Nanobody design against a polyketide cyclase/dehydrase

Target, polyketide cyclase/dehydrase: MPTVSRTFIVSAARTSVVDYLKDFGNAEEWEPGTRACHRLDDGPIDVGSRWHNTSKLLGISTELVYELTQLDLDRLQFVGHNDTATSTDTLTFRDSPDGTEITYTADIVFHGAAKLADLPARLLFEKVGSEIVTNLTNILR

Starting nanobody, numbered sequentially along the chain: DVQLVESGGGLVQPGGSLRLSCAASESISSIALLAWYRQGPGEQRELVAVISFADITNYADSVKGRFTISRDNAKNMVYLLMSNLRPEDTAVYYCNRLFGKPWGQGTQVTVSS

Here is the predicted structure of the unmutated complex.
């Protein structure tokens, strides 16, 4: 079961960071594989909001439905899944003198025979985690 | 899209060996995860071996210890070395990006006495 974790500082204030990241549609901007991420419901973003995510990452094309499962000033959690995998993405936030400290943690569980991908995919997810740090640091100034 | 063409299948007796080849139309060095799948008669396609860009591998329990996946980025080739073959290994074998589409024609492996 691959787990990726990164702790980093962005310049933006914490409320701005949370407002940007709670809209998972913005993953088109910061998640390197996301080609499209469209909201499936209406109204204000809240726990239970869902997005259809289409990703293509290093030769892998996949579609997941993500749901916002936690929404606080210091924590966001999204759970995405399809027949192949479940991804639990947790972001926590702390105020910092230089902006906001973000801890991004992704736990990826492959289902059934797809568990064969656990070890081979580990380095891929480490690379994705590093790219996310770069992208969010550039966006959230 | 990269085209992947499988070859090297054939008829072999139980206990025999075969090496399957998969030729890519473009460079595979940028493809992070490559895999071999197989589909037996009346069965669904199953994943049998995976290899990463860093040559980290994993195998289905049914083939572990008997099959070896490898990649040669310079030749744009993926291989599956199959040894100690059993009748249960009879299937059409496919090479693809992990979870990729579309599928090639595959290569038939038949293990029969």

The structures and binding changes described here are all computed predictions, not measurements.

Variant 1. I31V shortens a CDR1 residue that grazes the target's L58, and S52F enlarges a CDR2 residue resting on the target's helical P120. Predicted affinity falls, and the starting design stays. No reliable pose emerges. A phenyl ring may not fit where serine meets the helix, though either mutation could be responsible.

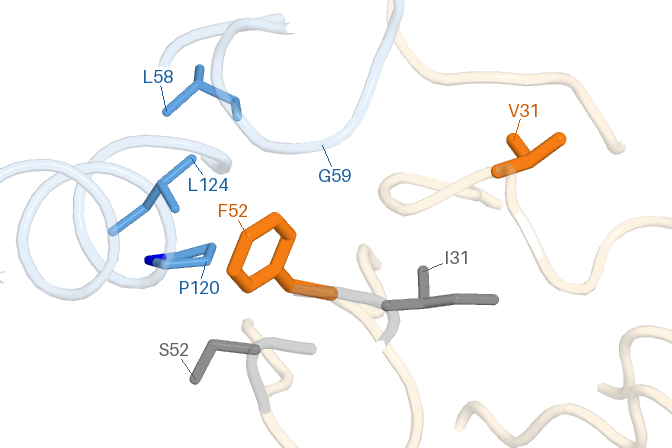
Close-up of S52F and I31V near target L58, G59, P120 and L124, with old side chains gray, new ones orange and target residues blue. Throughout, dashed lines are the polar contacts of just the one model drawn; the text counts only contacts that most of the models share.

Variant 2. N58S changes a CDR2 residue that hydrogen-bonds to the backbone of target L116 and packs against L116 and P120. R97K changes a CDR3 residue lying near the like-charged target K56. Predicted binding is stronger, and both are kept. S58 retains the hydrogen bond and the P120 contact, while K97 brushes target G59 and I60. Reduced charge repulsion or a neater fit for serine could explain the gain.

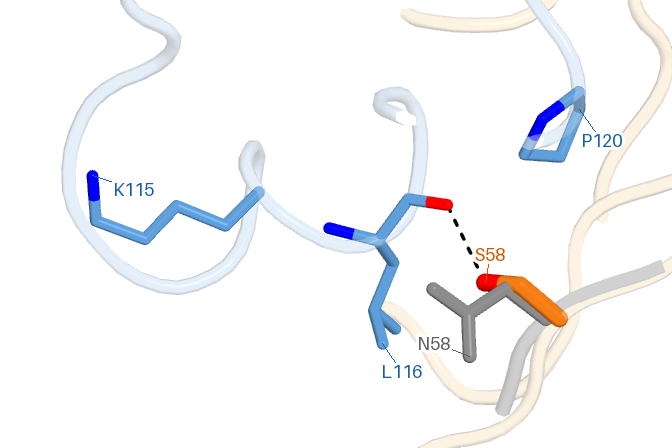
Close-up of N58S with target K115, L116 and P120.

Variant 3. G100Q adds a side chain in CDR3, where glycine makes no lasting target contact. Predicted affinity rises sharply, making this the best design so far. Q100 packs against the target's strand residues I60 and S61 and hydrogen-bonds to the S61 backbone, while the binder's F99 gains target A117. Glutamine's reach and polar tip probably anchor CDR3 to the strand.

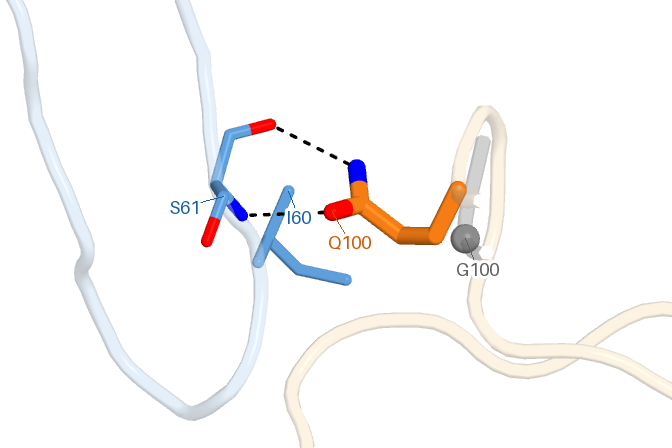
Close-up of G100Q with target I60 and S61.

Variant 4. I56W enlarges a CDR2 residue lying against target L119, P120 and L123. F99V shrinks the CDR3 ring that contacts target T84, F110, A114 and A117. Predicted binding is much weaker, and both are dropped. The complex has no dependable pose. Tryptophan may crowd the helix, or valine may leave the ring's space unfilled.

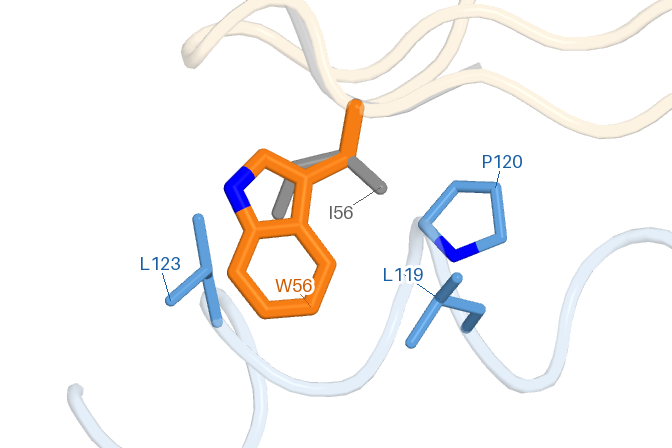
Close-up of I56W with target L119, P120 and L123.

Variant 5. L33F alters a CDR1 leucine that packs on target P120 and A121, and A54G trims a CDR2 residue barely reaching target L123. Predicted affinity falls steeply, so neither is kept. F33 adds target I60 and L124 to its contacts, but the binder's A32 loses L124, and G54 still skims L123. The ring may be displacing its neighbor.

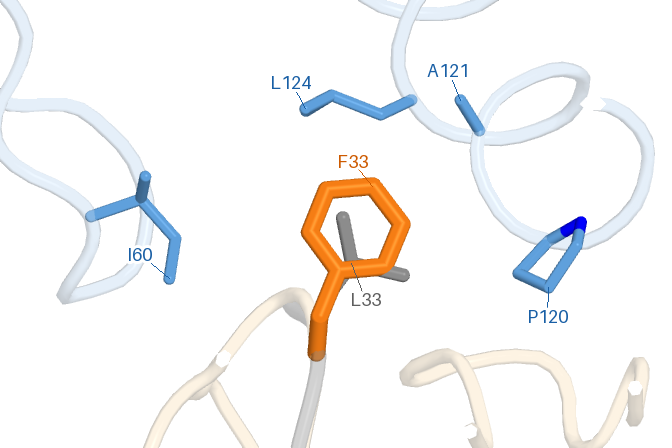
Close-up of L33F with target I60, P120, A121 and L124.

Variant 6. V50Y replaces a CDR2 valine packed against target L116 and P120. K97H replaces a lysine that by now rests on target G59 and hydrogen-bonds to its backbone. The pair makes predicted binding far weaker and is discarded. No pose is predicted with confidence. Tyrosine could be too large for the helix face, or histidine too short to reach G59.

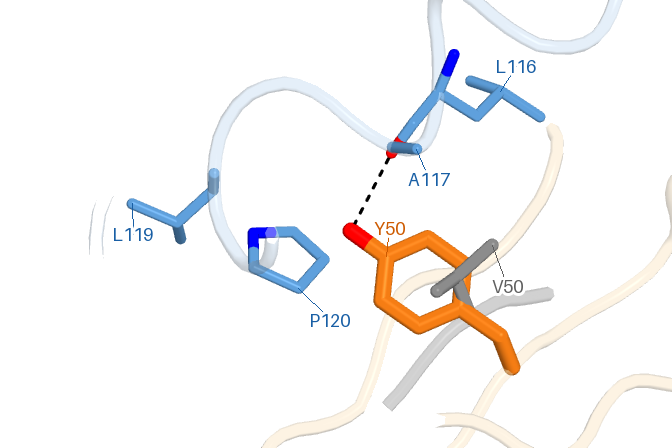
Close-up of V50Y with target L116, A117, L119 and P120.

Variant 7. F53L removes a CDR2 ring from target L123 and L124, while S58G removes the serine side chain at target L116 and P120. Predicted affinity falls, and variant 3 remains the best design so far. L53 has no persistent contact, G58 only grazes its partners and lacks the hydrogen bond, and the binder's F99 loses target A117. Both smaller residues seem to loosen the hold on the helix.

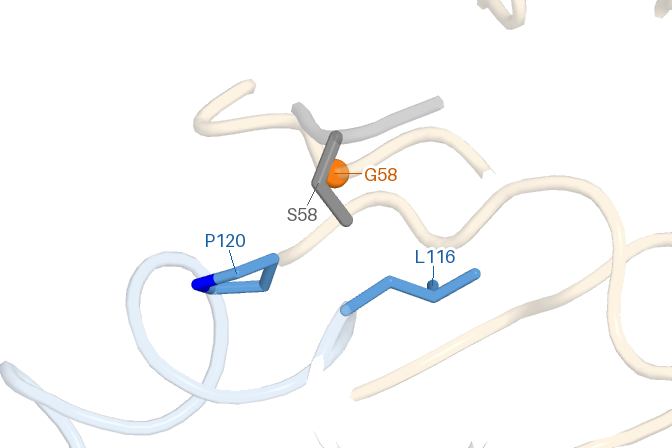
Close-up of S58G with target L116 and P120.

Variant 8. A32V changes a CDR1 alanine that packs on target L58 and L124 and shares a backbone-to-backbone hydrogen bond with L58. A54L enlarges the residue at the fringe of target L123. Predicted binding weakens greatly, and neither is adopted. The pose is uncertain. A branched side chain may push the binder's backbone away from target L58, although A54L could also contribute.

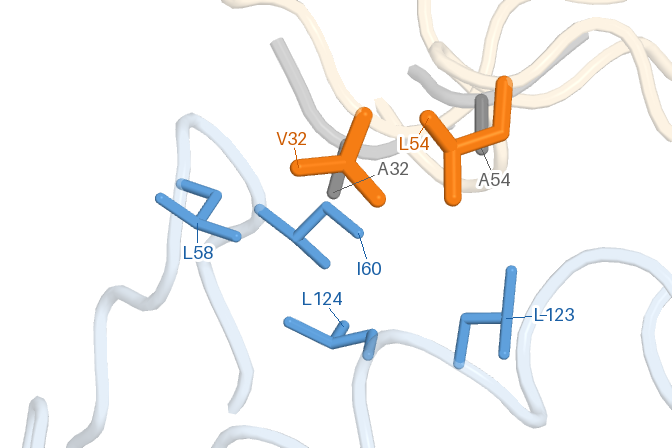
Close-up of A32V and A54L with target L58, I60, L123 and L124.

Variant 9. V50I adds one carbon to the valine on target L116 and P120, and A54G again trims the alanine that skims target L123. Predicted affinity rises, and this becomes the best design so far. I50 keeps both contacts and adds target A117, while G54 still touches L123 only lightly. Fuller hydrophobic packing is the likely reason, though neither mutation is tested alone.

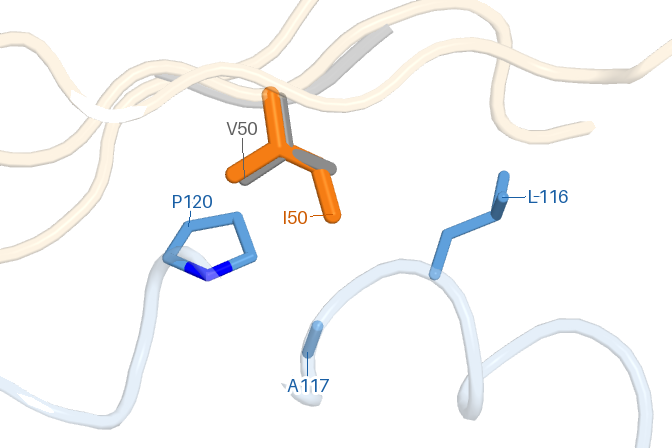
Close-up of V50I with target L116, A117 and P120.

Variant 10. S58G, now on its own, removes the serine that hydrogen-bonds to the target's L116 backbone and rests on P120. Predicted binding is far weaker, so serine stays. No convincing pose remains, which suggests that this small polar contact helps position CDR2. The contacts do not explain why the loss exceeds that of variant 7, made on an earlier design.

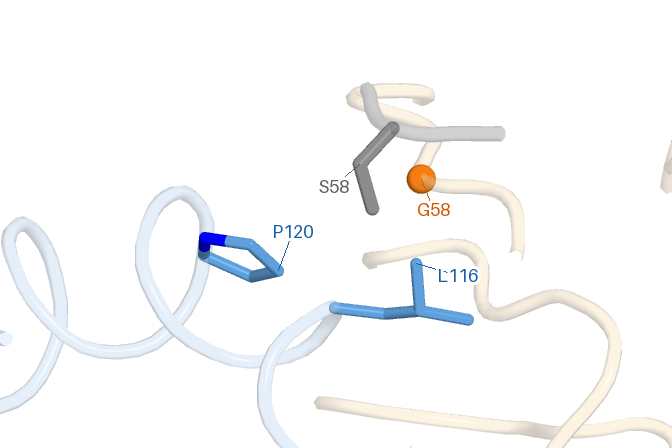
Close-up of S58G beside target L116 and P120.

Variant 11. I31L swaps the isoleucine grazing target L58 for its isomer. Predicted affinity is essentially unchanged, and isoleucine is retained. L31 lightly touches target L58 and G59, and the binder's K97 loses its hydrogen bond to G59. Position 31 appears peripheral enough to take either shape, and that bond may be dispensable.

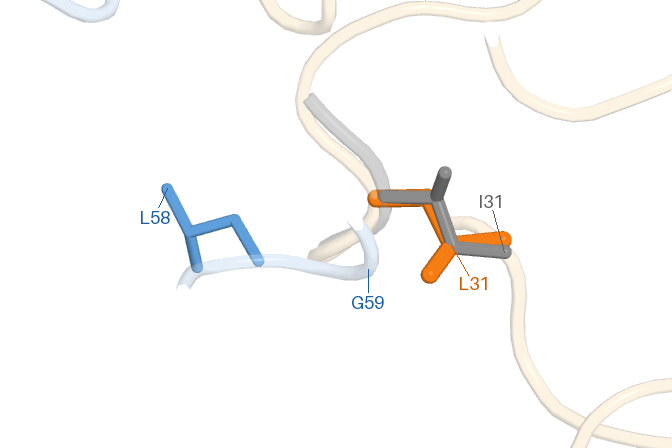
Close-up of I31L with target L58 and G59.

Variant 12. I56E and S58D put two acids into CDR2, replacing the isoleucine on target L119, P120 and L123 and the serine bonded to the target's L116 backbone. Predicted affinity drops heavily, and both are rejected. The binder finds no reliable pose. Burying charge against hydrophobic residues is probably costly, and aspartate cannot donate a hydrogen bond as serine and asparagine can.

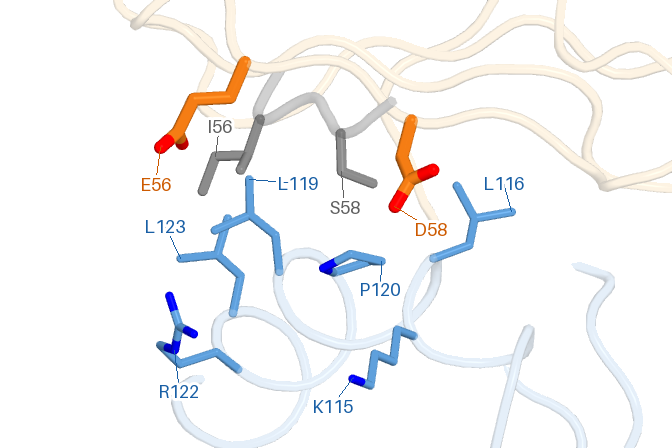
Close-up of S58D and I56E with target K115, L116, L119, P120, R122 and L123.

Variant 13. I31P places proline at the light contact with target L58, and F99N replaces the ring packed against target T84, F110, A114 and A117. Predicted binding is much weaker, leaving variant 9 in place. The pose cannot be trusted. Asparagine is likely too small and polar for this mostly nonpolar patch, and proline may also distort CDR1.

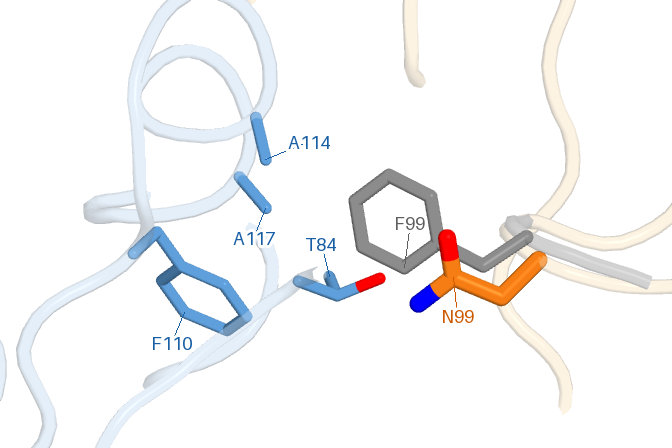
Close-up of F99N, laid onto the earlier design's pose, with target T84, F110, A114 and A117.

Variant 14. I31R puts a long, charged side chain where isoleucine brushes target L58, and S52G removes the serine side chain on target P120. Predicted affinity falls, and neither carries forward. R31 packs on target L124 and K127 and forms a salt bridge with E131, though it lies close to K127's positive charge. G52 barely reaches P120. The binder's K97 and F99 gain target I60, but A32 loses its hydrogen bond and its packing on target L58 and L124. These losses apparently outweigh the new contacts.

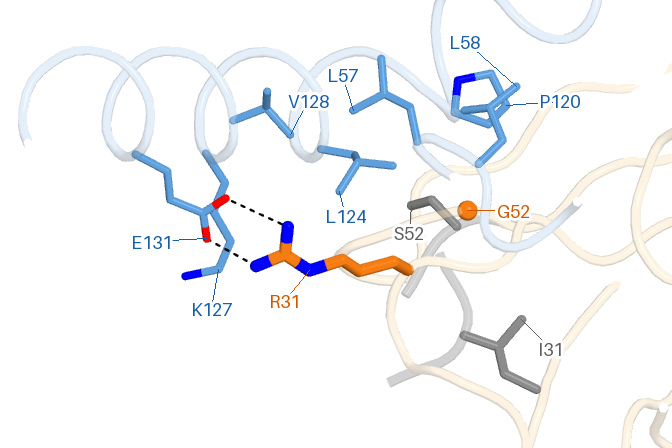
Close-up of I31R and S52G with target L58, P120, L124, K127 and E131.

Variant 15. Q100G reverts the glutamine that packs on target I60 and S61 and bonds to the S61 backbone. Predicted binding weakens sharply, so glutamine is kept. G100 makes no stable contact, and the binder's F99 loses target A117. This mirrors variant 3 and supports the idea that Q100 also steadies its neighbor.

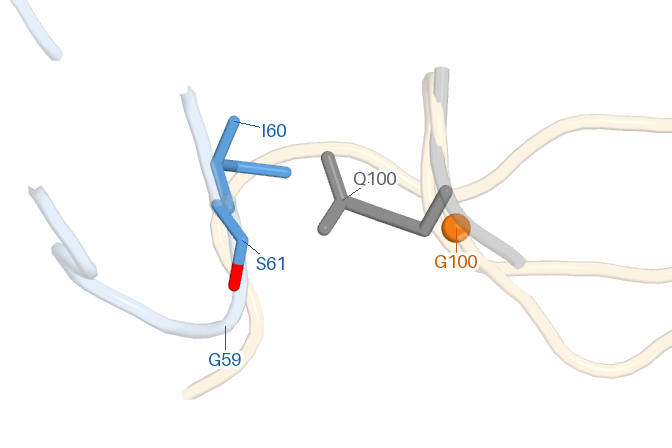
Close-up of Q100G with target G59, I60 and S61.

Variant 16. S58R substitutes arginine for the serine at the target's L116 backbone and P120. The fall in predicted affinity is large, and the mutation is dropped. No credible pose is found. Arginine can donate hydrogen bonds, but it is probably too long for a site that accepts serine and asparagine.

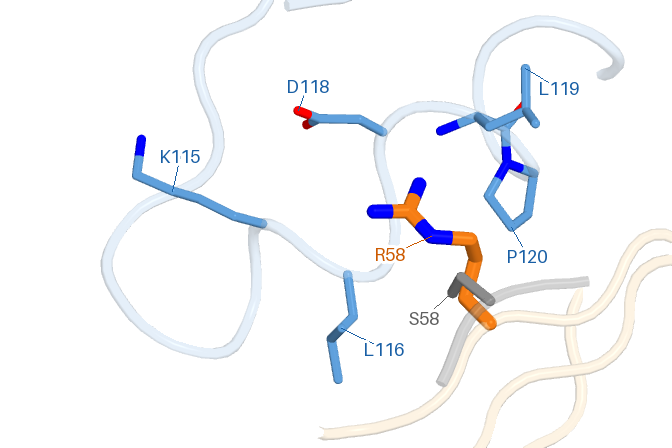
Close-up of S58R with target K115, L116, D118, L119 and P120.

Variant 17. L33F, this time alone, replaces the leucine on target P120 and A121. Predicted binding is far weaker, and leucine stays. As in variant 5, F33 adds target I60 and L124 while the binder's A32 loses L124. The ring is thus enough to cause the loss, probably by wedging into space that CDR1 needs to sit closely.

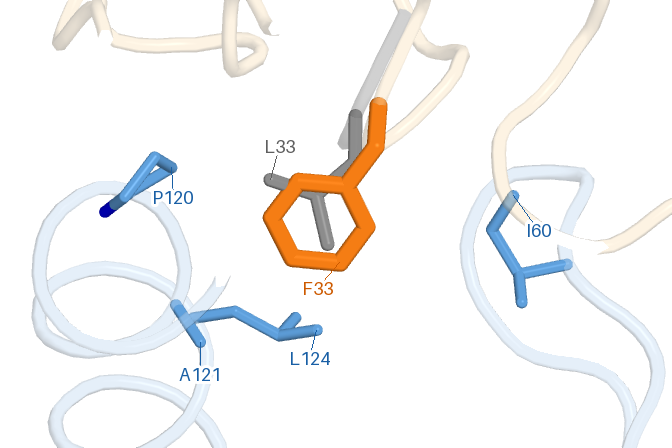
Close-up of L33F beside target I60, P120, A121 and L124.

Variant 18. A32L enlarges the alanine that touches target L58 and L124 and pairs with the L58 backbone. Predicted affinity falls a long way, and alanine is retained. There is no well-defined pose. Together with variant 8, this suggests that there is little room for more than a methyl group.

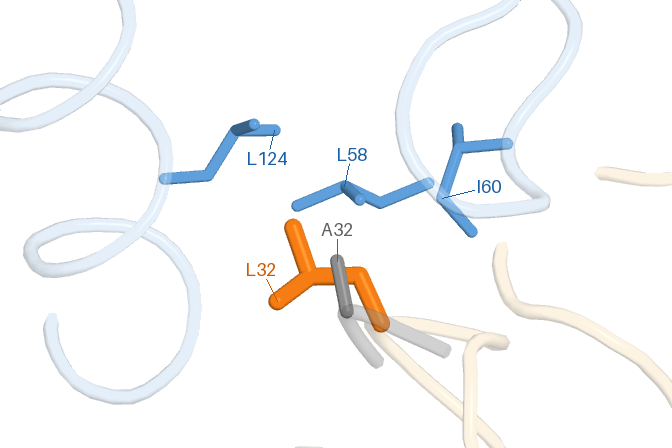
Close-up of A32L with target L58, I60 and L124.

The best design overall is variant 9, which carries V50I, A54G, N58S, R97K and G100Q and has a confidently modelled interface and much stronger predicted binding than the start.

Final nanobody: DVQLVESGGGLVQPGGSLRLSCAASESISSIALLAWYRQGPGEQRELVAIISFGDITSYADSVKGRFTISRDNAKNMVYLLMSNLRPEDTAVYYCNKLFQKPWGQGTQVTVSS

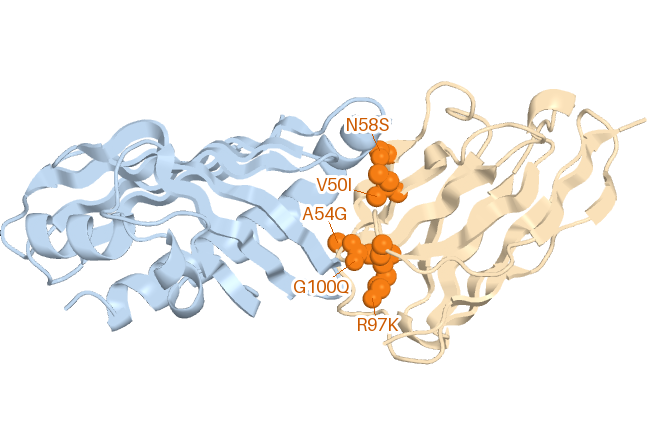
The whole final complex, with the target pale blue, the binder pale orange and side chains that differ from the start as orange spheres.

The predictions favor a binder that covers the target's helical surface from A114 to L124 with closely fitted hydrophobic side chains. The binder's L33, L47, I50 and I56 supply aliphatic packing, with a small S52 against target P120. The rings of F53 and F99 cover target L123 and L124 and the patch around target F110, respectively, although the evidence for them comes from paired mutations.

Hydrogen bonds to the target's backbone appear to hold this surface in place. The predictions favor alanine at binder position 32 beside target L58, a short neutral donor such as serine at 58 for target L116, and glutamine at 100 for target S61, which gives the clearest single gain. The binder's K97 also bonds to target G59, but remains near the like charge of target K56. Binder position 31 accepts isoleucine or leucine.

The predictions most clearly disfavor leucine at binder position 32, phenylalanine at 33, glycine or arginine at 58, and glycine at 100. Paired mutations also argue against large rings at 50, 52 and 56, acids at 56 and 58, and smaller residues at 53 and 99. Added contacts, even a salt bridge, come with weaker predicted binding in the variants where they accompany a loss of A32's packing on the target.